Q: The target is a bacterial proline-tRNA ligase class II C-terminal domain-containing protein: MLASIQKALYERALNFRTRNTSDPRNYEEFKSCVEKGFAYSFWCGSAECEKNIKEETKATLRNIPLDQPSEKGNCIYCGRAADKRAYFARAY

The starting design is an antibody Fv, numbered sequentially along each chain: VH: QVQLQQPGAELVKPGASVKLSCKASGYTSKNYVMNWVKQRPGQGLEWIGNIHPLFGETNYNERFKSKATLTVDTSSSTAYMQLSSLTSDDSAVYYCARNYYNNANDFYWGQGTLVTVSA VL: EIVMTQAAPSVPVTPGESVSISCRSSKSLDESYPYWVVYWFLQRPGQSPQLLIYRNSDRASGVPDRFSGSGSGTAFTLRISRVEAEDVGVYYCLQGNYDSVTFGAGTKLELK

This is the structural model for those sequences.
């Protein structure tokens, strides 16, 4: 009973994130995305980029999924090479 | 609106050094890069190098590595380029130009500083 | 190091005609990371360069729709439809990424 309730709560949270997530092409789109929900964006791993994103948009890094894309990209903030995507969102 | 302010002209003697300034104003994110570009009279644009204030990193065109030194003073929002051991070949207009690689519409130029190297 | 080549040093054009300006890179810009993008600038006499096109094909704010950019790989084109007198100047292509910037030599657009 507890395991089935925990699973149902997890699946509900996952569904909400999926429906409210955007893949912005650049930082201007990223800023708009995090006003409404989640941004699924490349991050270079630099704490400076995470800090400045928070200062400029109030969005924080929420998680880095284990299942990462095979593609590489540019960090959403600084443009450095990045091979990890992360979810960013504002606190409620 | 981002604006880049450069002095209009500098007159310097051969063998001396000069430090050119580029002051930014307006609201901006910290994820910009400042480029420096040389243009001799009647000639094309040559990239000198850039500086990334967020990380303090610099990249130089190989041709300018021993000529130019790029710095930034973040407290005054001013970028600097020092040119050393000036010769007549260094007489040119020098632009600063700011861009963001992950922004849709941002590439701004200063009006340029005319450097004249004359005895 | 990437070399950007604008083979034509000048292009004569009659007002109202369309013109294309070509730019070629020494390496494919879309085979590796998408860190390298092409820009197009216009420099009118006595002025600083003005951004026309960024990210290969996107028009900068305030640029008329008669300017368009296209291309990928090693071949890039700026097209100007219905050329006007104010379009006179030197057109530069440029590639840039986080680490480096390279300009083409420029193509002068001349009315005649």
């Amino acid at each position: 009973m507890l395991a089935s309730i925990q699973k149902a709560l997890y699946e509900r949270a996952l569904n909400f994130r999926t429906r409210n997530t955007s893949d912005p092409r650049n930082y201007e789109e990223f800023k708009s995305c995090v006003e409404k929900g989640f941004a699924y964006s490349f991050w270079c791993g630099s704490a400076e980029c995470e800090k400045n994103i928070k200062e400029e948009t109030k969005a924080t890094l929420r998680n880095i999924p284990l299942d990462q894309p095979s593609e590489k990209g540019n960090c959403i903030y600084c443009g450095r090479a990045a091979d990890k995507r992360a979810y960013f969102a504002r606190a409620y | 609106q981002v604006q880049l302010q450069q002095p209009g002209a500098e007159l310097v003697k051969p063998g001396a050094s000069v430090k050119l300034s580029c002051k930014a104003s307006g609201y901006t994110s910290k994820n910009y890069v400042m480029n420096w570009v040389k243009q001799r009279p009647g000639q094309g644009l040559e990239w000198i190098g850039n500086i990334h204030p967020l990380f303090g990193e610099t990249n130089y065109n190989e041709r300018f590595k021993s000529k130019a030194t790029l710095t930034v003073d973040t407290s005054s929002s001013t970028a600097y380029m020092q040119l050393s051991s000036l010769t007549s070949d260094d007489s040119a207009v020098y632009y600063c130009a700011r861009n963001y690689y992950n922004n849709a519409n941002d590439f701004y130029w200063g009006q340029g500083t005319l450097v004249t190297v004359s005895a | 190091e990437i070399v950007m080549t604008q083979a034509a040093p000048s292009v004569p054009v009659t007002p109202g005609e369309s013109v294309s300006i070509s730019c070629r890179s020494s390496k494919s810009l879309d085979e590796s990371y998408p860190y390298w993008v092409v820009y197009w600038f216009l420099q009118r006499p006595g002025q600083s360069p003005q951004l026309l096109i960024y990210r290969n094909s996107d028009r900068a704010s305030g640029v008329p729709d008669r300017f368009s950019g296209s291309g990928s790989g090693t071949a890039f084109t700026l097209r100007i439809s219905r050329v006007e007198a104010e379009d006179v100047g030197v057109y530069y292509c440029l590639q840039g990424n986080y680490d480096s910037v390279t300009f083409g030599a420029g193509t002068k657009l001349e009315l005649k």

How does it sit on the target?

A: All structures and outcomes here are computed predictions, untested by experiment. The heavy chain gathers around target C75 to R80, with heavy L54 against target Y77 and heavy E57 in a salt bridge with target R80. It also reaches target E28 and E56. Light Y33 and Y35 lie against target A81 and its surroundings, while light Y98 meets target R80.

Q: Heavy S29 hydrogen-bonds to target E56, and heavy F55 rests on target S46, C78 and R80. Does heavy S29Y with F55H improve recognition?

A: No, predicted recognition worsens greatly against the parent sequence, the best design so far. There is no reliable pose, and the effects of the two mutations cannot be separated.

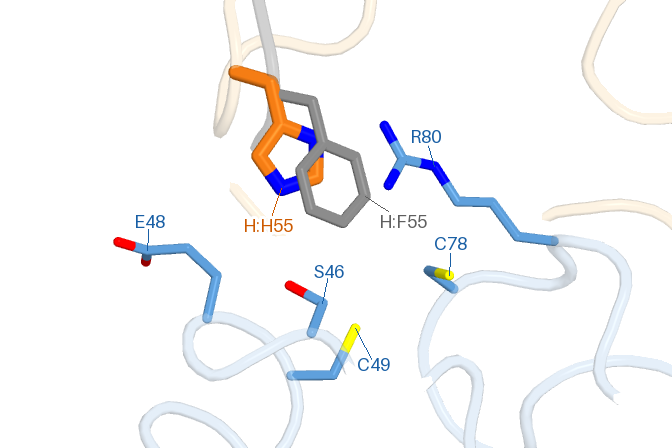
Heavy F55H overlaid on the parent pose near target S46, C78 and R80, with the old side chain gray, the new one orange and target residues blue. These views use one predicted model apiece and draw its polar contacts as dashes; only those that persist from model to model count as bonds in the text.

Q: Heavy K30 makes backbone hydrogen bonds with target E56 and Y77, and heavy L54 leans on that tyrosine. What's the binding verdict on heavy K30W plus L54V?

A: Unfavorable: much weaker predicted binding, with the new contacts uncertain. Tryptophan may crowd the site, or the shorter valine may fall short of target Y77.

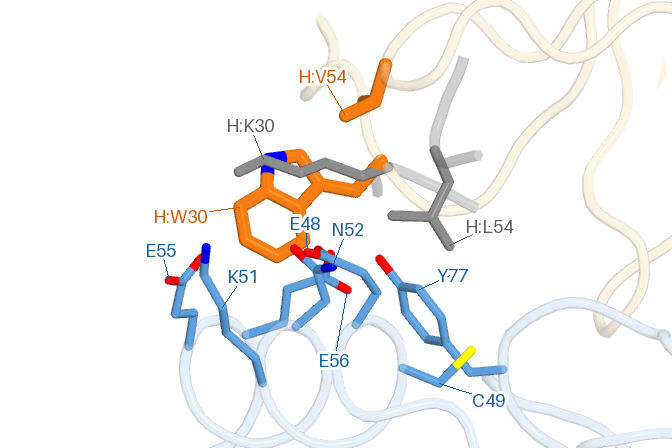
Heavy K30W and L54V overlaid on the parent pose near target E48, N52, E56 and Y77.

Q: Heavy N103 hydrogen-bonds to target E28, and light Y35 touches target N74 and A81. Is heavy N103L with light Y35I a neutral change?

A: No, it is predicted to be very detrimental. No dependable pose emerges, but both replacements remove a polar group, which this surface may need.

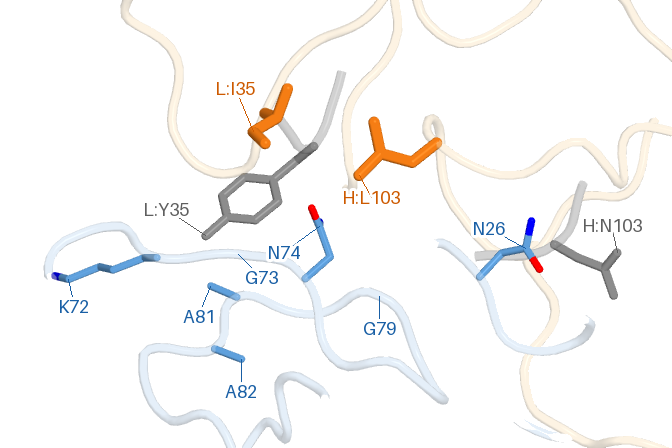
Light Y35I and heavy N103L, with target N26, N74 and A81.

Q: The next round returns to heavy F55, on target C78 and R80, and light Y35, on target N74. Briefly: heavy F55L plus light Y35N, and binding?

A: The pair severely impairs it in the model. Placement is unclear, though losing both aromatic rings could cost broad packing surfaces.

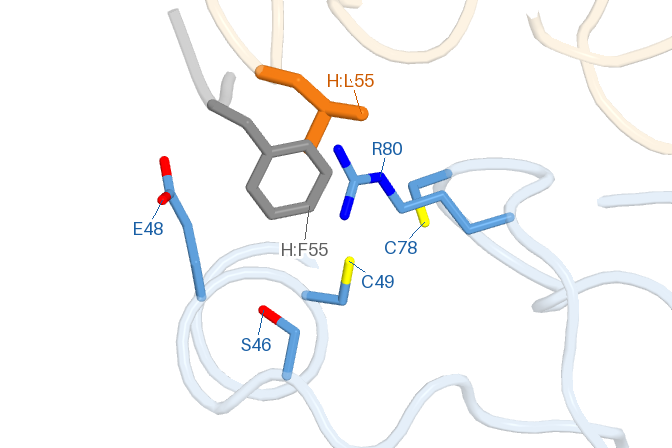
Heavy F55L beside target S46, C78 and R80.

Q: Heavy N102 touches target I76 and hydrogen-bonds to the target C75 backbone; light Y35 meets target N74, and light Y98 hydrogen-bonds to target R80. Is binding diminished by heavy N102D with light Y35F and Y98F?

A: Yes, predicted binding is diminished, and the pose is unresolved. Each mutation removes a side-chain hydrogen-bond donor, a possible cause.

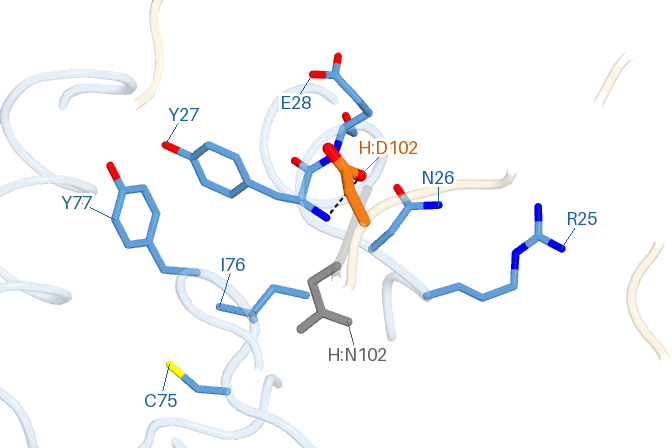
Heavy N102D near target Y27, E28, C75 and I76.

Q: Heavy E57 pairs with target R80, and light Y33 lies on target K72 and A81. Does heavy E57W with light Y33Q confer improved recognition?

A: No, modelled recognition worsens sharply. The geometry is uncertain, but tryptophan cannot form the salt bridge, which may contribute.

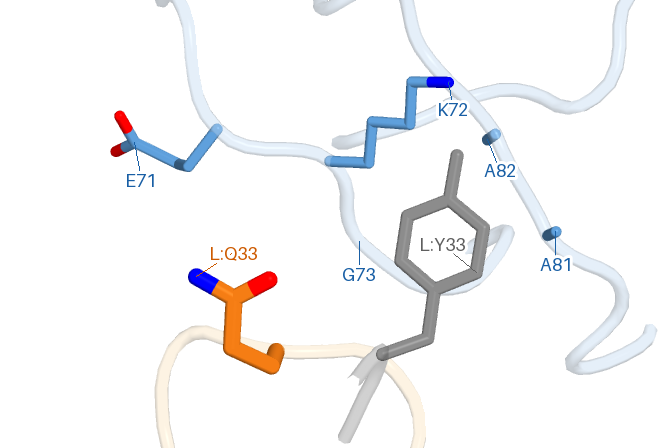
Light Y33Q near target E71, K72 and A81.

Q: Heavy S29, heavy N31 and light Y98 hydrogen-bond to target E56, the Y77 backbone and R80, respectively. What's the verdict on heavy S29D and N31F with light Y98F?

A: Unfavorable: binding is expected to be far weaker. With no trustworthy pose, I can only suggest lost hydrogen bonds or repulsion between the new aspartate and target E56.

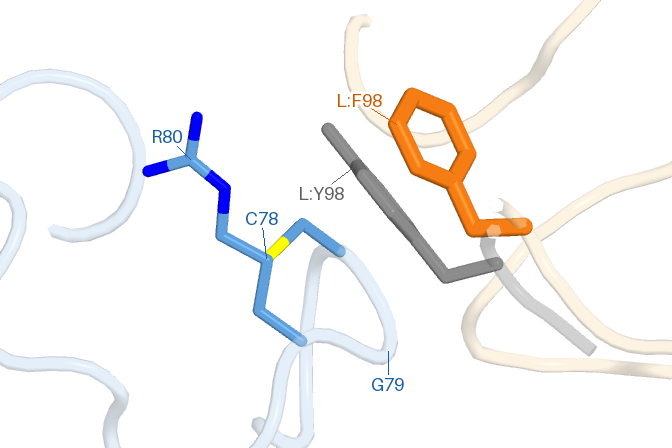
Light Y98F overlaid on the parent pose beside target C78, G79 and R80.

Q: Heavy N31 also nestles against target Y77, while light Y33 contacts target K72. Is heavy N31Y plus light Y33M neutral for binding?

A: No, it is computed to be strongly detrimental, and the model cannot place the antibody firmly. A ring may be too bulky at heavy 31, or missed at light 33.

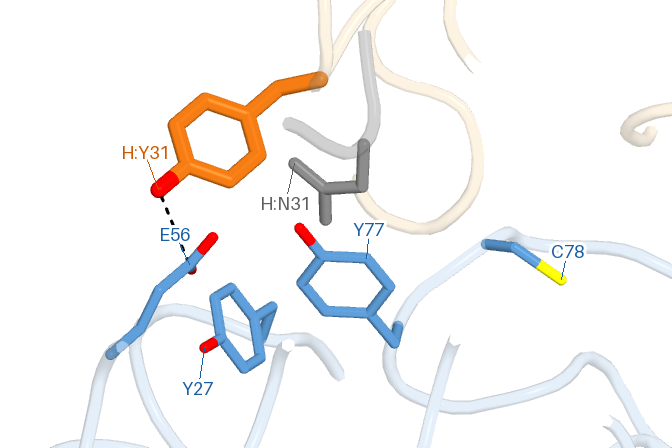
Heavy N31Y near target Y27, E56 and Y77.

Q: Heavy F55 and E57 both engage target R80. In brief, what do heavy F55D and E57K do to binding?

A: They impair predicted binding. The new contacts are unknown, but lysine puts a positive charge where an acid faced the arginine, so repulsion is plausible.

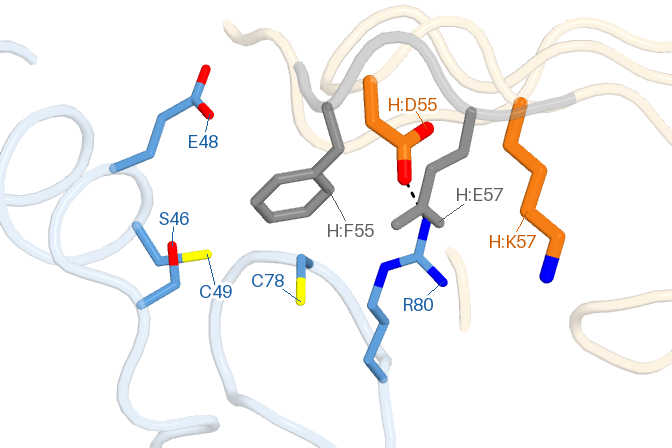
Heavy F55D and E57K near target E48, C78 and R80.

Q: Heavy L54, heavy E57 and light Y35 meet target Y77, R80 and N74, respectively. Is binding diminished with heavy L54I and E57D plus light Y35F?

A: Yes, it is diminished in the prediction. All three mutations are conservative, and without a settled pose the contacts offer no explanation.

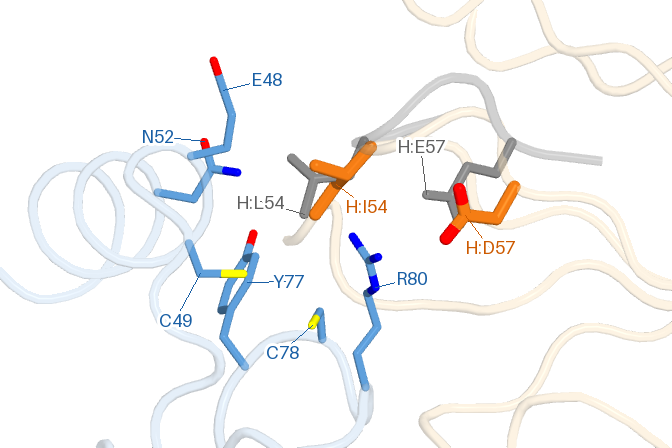
Heavy L54I and E57D near target E48, Y77 and R80.

Q: Heavy K30 has backbone hydrogen bonds with target E56 and Y77, and heavy E57 bridges to target R80. Does heavy K30L with E57S improve recognition?

A: No, computed recognition is much worse, with no clear binding arrangement. Both charges disappear, and losing the acid opposite target R80 may be part of the cost.

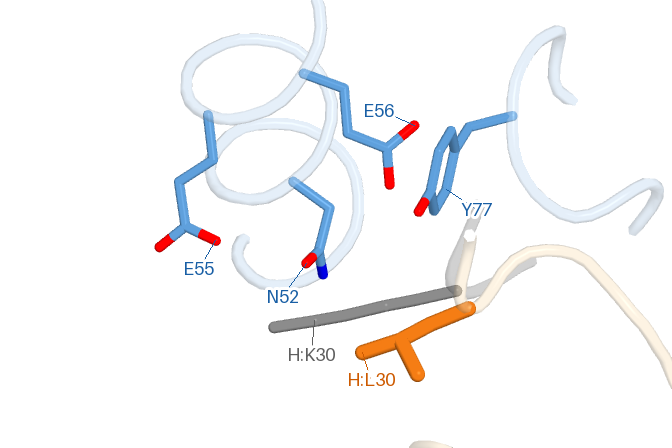
Heavy K30L overlaid on the parent pose near target N52, E56 and Y77.

Q: With heavy K30 still beside target E56, and light Y35 on target N74 and A81, what's the verdict on heavy K30Y plus light Y35W?

A: Unfavorable: far weaker modelled binding. The larger rings may fit poorly, although their positions are too uncertain to tell.

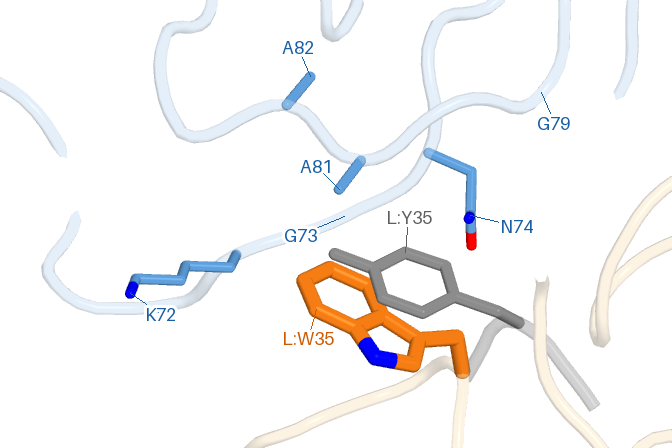
Light Y35W near target K72, N74 and A81.

Q: At those same contacts, is heavy K30Y with light Y35S a neutral change?

A: No, the prediction is again very detrimental and the pose indefinite. Enlarging and shrinking light 35 fare alike, so either tyrosine suits it particularly well or the shared heavy K30Y is costly, perhaps both.

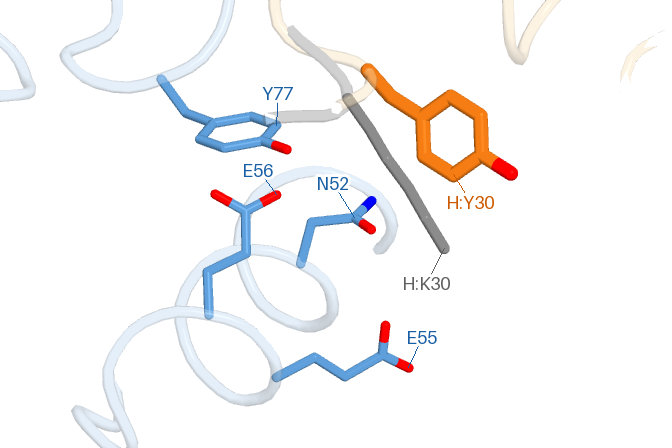
Heavy K30Y overlaid on the parent pose near target N52, E55, E56 and Y77.

Q: Heavy P53 has no consistent target contact, while heavy N102 meets target C75 and I76. Briefly: heavy P53N with N102G, and binding?

A: They are expected to impair it badly. No firm pose is available, but removing proline and adding glycine could loosen both loops.

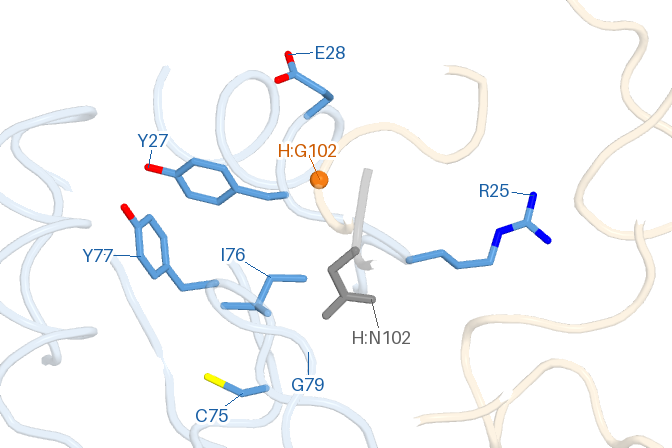
Heavy N102G near target Y27, C75 and I76.

Q: Heavy S29 hydrogen-bonds to target E56, and heavy N102 to the target C75 backbone. Is binding diminished in the variant with heavy S29Q and N102Y?

A: Yes, greatly, according to the model, so the parent sequence is still the starting design. The new contacts cannot be trusted; glutamine's extra length or tyrosine's rigid ring may be hard to accommodate.

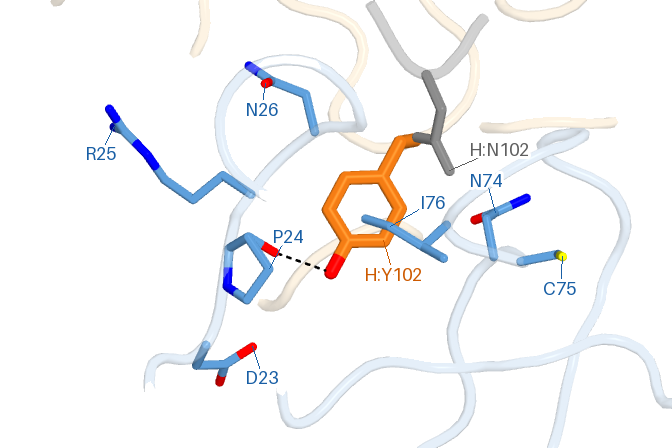
Heavy N102Y near target R25, N26, C75 and I76.

Q: Heavy F55 covers target S46, C78 and R80, and heavy E57 pairs with that arginine. Does heavy F55H with E57D confer improved recognition?

A: Yes, predicted recognition improves, and this becomes the parent sequence. Heavy H55 keeps target C78 and R80 but leaves S46, heavy D57 retains the salt bridge, and light Y33 gains contact with target N74.

A smaller ring and a shorter acid may fit together better around the arginine. Each appeared earlier in a losing variant, so the accompanying mutations matter, and neither earns the credit alone.

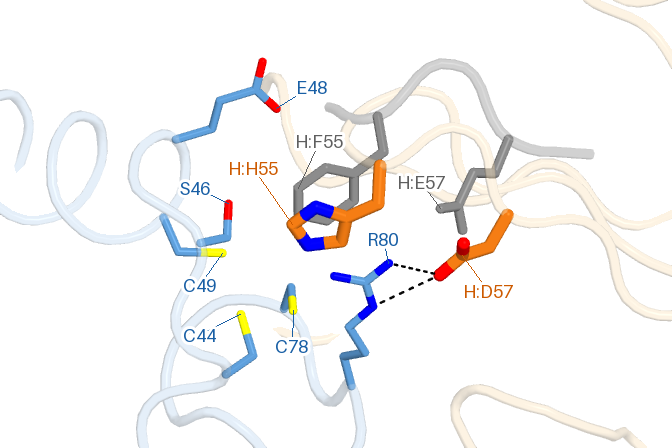
Heavy F55H and E57D beside target S46, C78 and R80.

Q: In this parent sequence, heavy N31 touches target Y77 and hydrogen-bonds to its backbone, heavy N102 now rests on target Y27, and light P34 grazes target N74. What's the verdict on heavy N31G and N102M with light P34V?

A: Favorable: stronger predicted binding, and all three are carried forward. Heavy M102 lies along target I76, Y77, C78 and G79, with a hydrogen bond between its backbone and that of target Y27. Heavy G31 only brushes target Y77, while heavy Y100 gains packing against target Y27 and Y77 and a hydrogen bond to the latter's backbone. Light V34 skims target K72 and N74, and light Y33 lets go of target G73 and N74.

Flexible, nonpolar methionine may follow the target loop well, and glycine may make room for heavy Y100, but this round isolates neither effect.

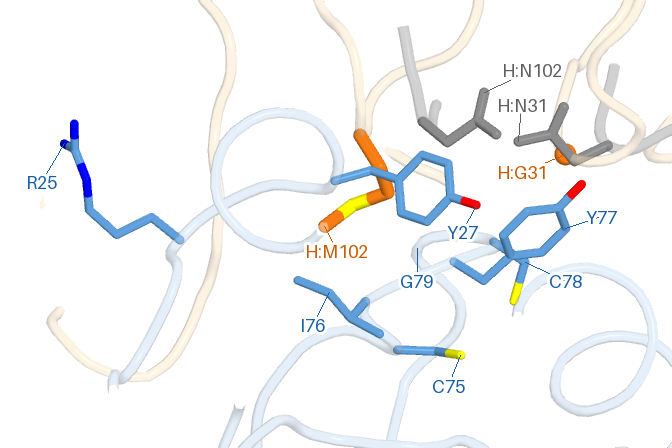
Heavy N102M and N31G with target Y27, I76, Y77, C78 and G79.

Q: Neither heavy V33 nor light S32 keeps a regular contact with the target. Is heavy V33S with light S32G neutral as far as binding goes?

A: No, it is predicted to be beneficial, and both join the parent sequence. Neither new residue holds a lasting target contact, so contacts do not explain the gain. An effect on loop shape is possible.

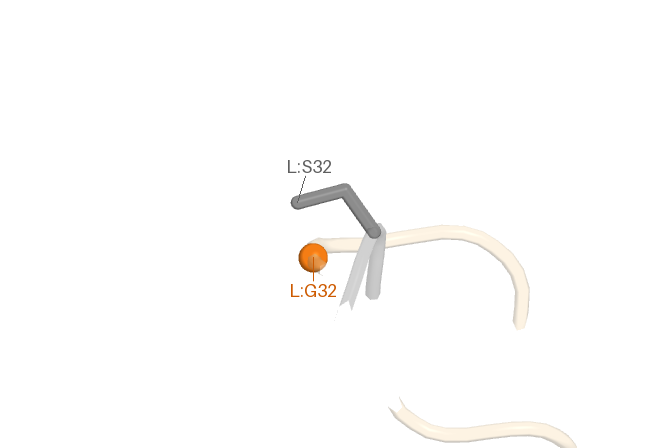
Light S32G, with no target residue close enough to be drawn.

Q: Which design comes out best overall?

A: The one carrying heavy N31G, V33S, F55H, E57D and N102M with light S32G and P34V. It is predicted to bind far better than the start, and its interface is modelled with confidence.

Its sequence is: VH: QVQLQQPGAELVKPGASVKLSCKASGYTSKGYSMNWVKQRPGQGLEWIGNIHPLHGDTNYNERFKSKATLTVDTSSSTAYMQLSSLTSDDSAVYYCARNYYMNANDFYWGQGTLVTVSA VL: EIVMTQAAPSVPVTPGESVSISCRSSKSLDEGYVYWVVYWFLQRPGQSPQLLIYRNSDRASGVPDRFSGSGSGTAFTLRISRVEAEDVGVYYCLQGNYDSVTFGAGTKLELK

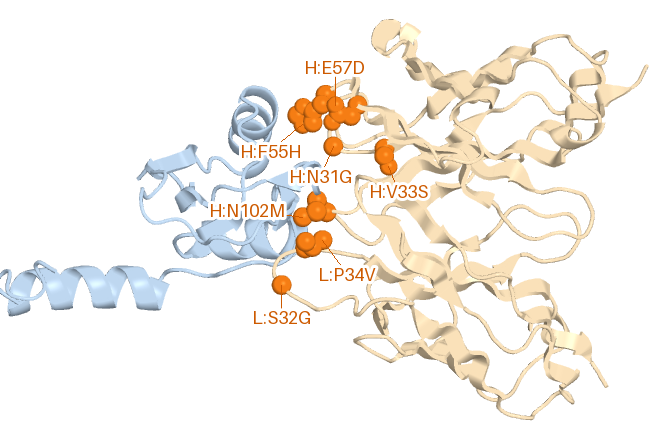
The whole final complex, with the target pale blue, the binder pale orange and side chains that differ from the start as orange spheres.

Q: What does this target want from a binder?

A: The predictions favor close coverage of target I76 to R80. Around target R80, they favor an acid at heavy 57 and a ring at heavy 55, best as aspartate with histidine, while light Y98 lies along target C78 to R80. Around target Y77, they favor nonpolar and aromatic packing from heavy L54, Y100 and M102. The last two also hydrogen-bond to the target backbone, at Y77 and Y27 respectively.

At the edges of the final model, heavy K30 touches target N52, and light R55 forms a salt bridge with target E28. Light Y33 rests on target F42, E71 and R85, and light Y35 on target R25, N26 and N74. Small residues at heavy 31, heavy 33 and light 32 accompany the gains.

The predictions argue against removing the acid at heavy 57, putting large rings at heavy 31 or 102, and replacing heavy S29, K30 or L54 or light Y33, Y35 or Y98. Because every round combines mutations, these cautions rest on patterns across variants and remain uncertain for any one position.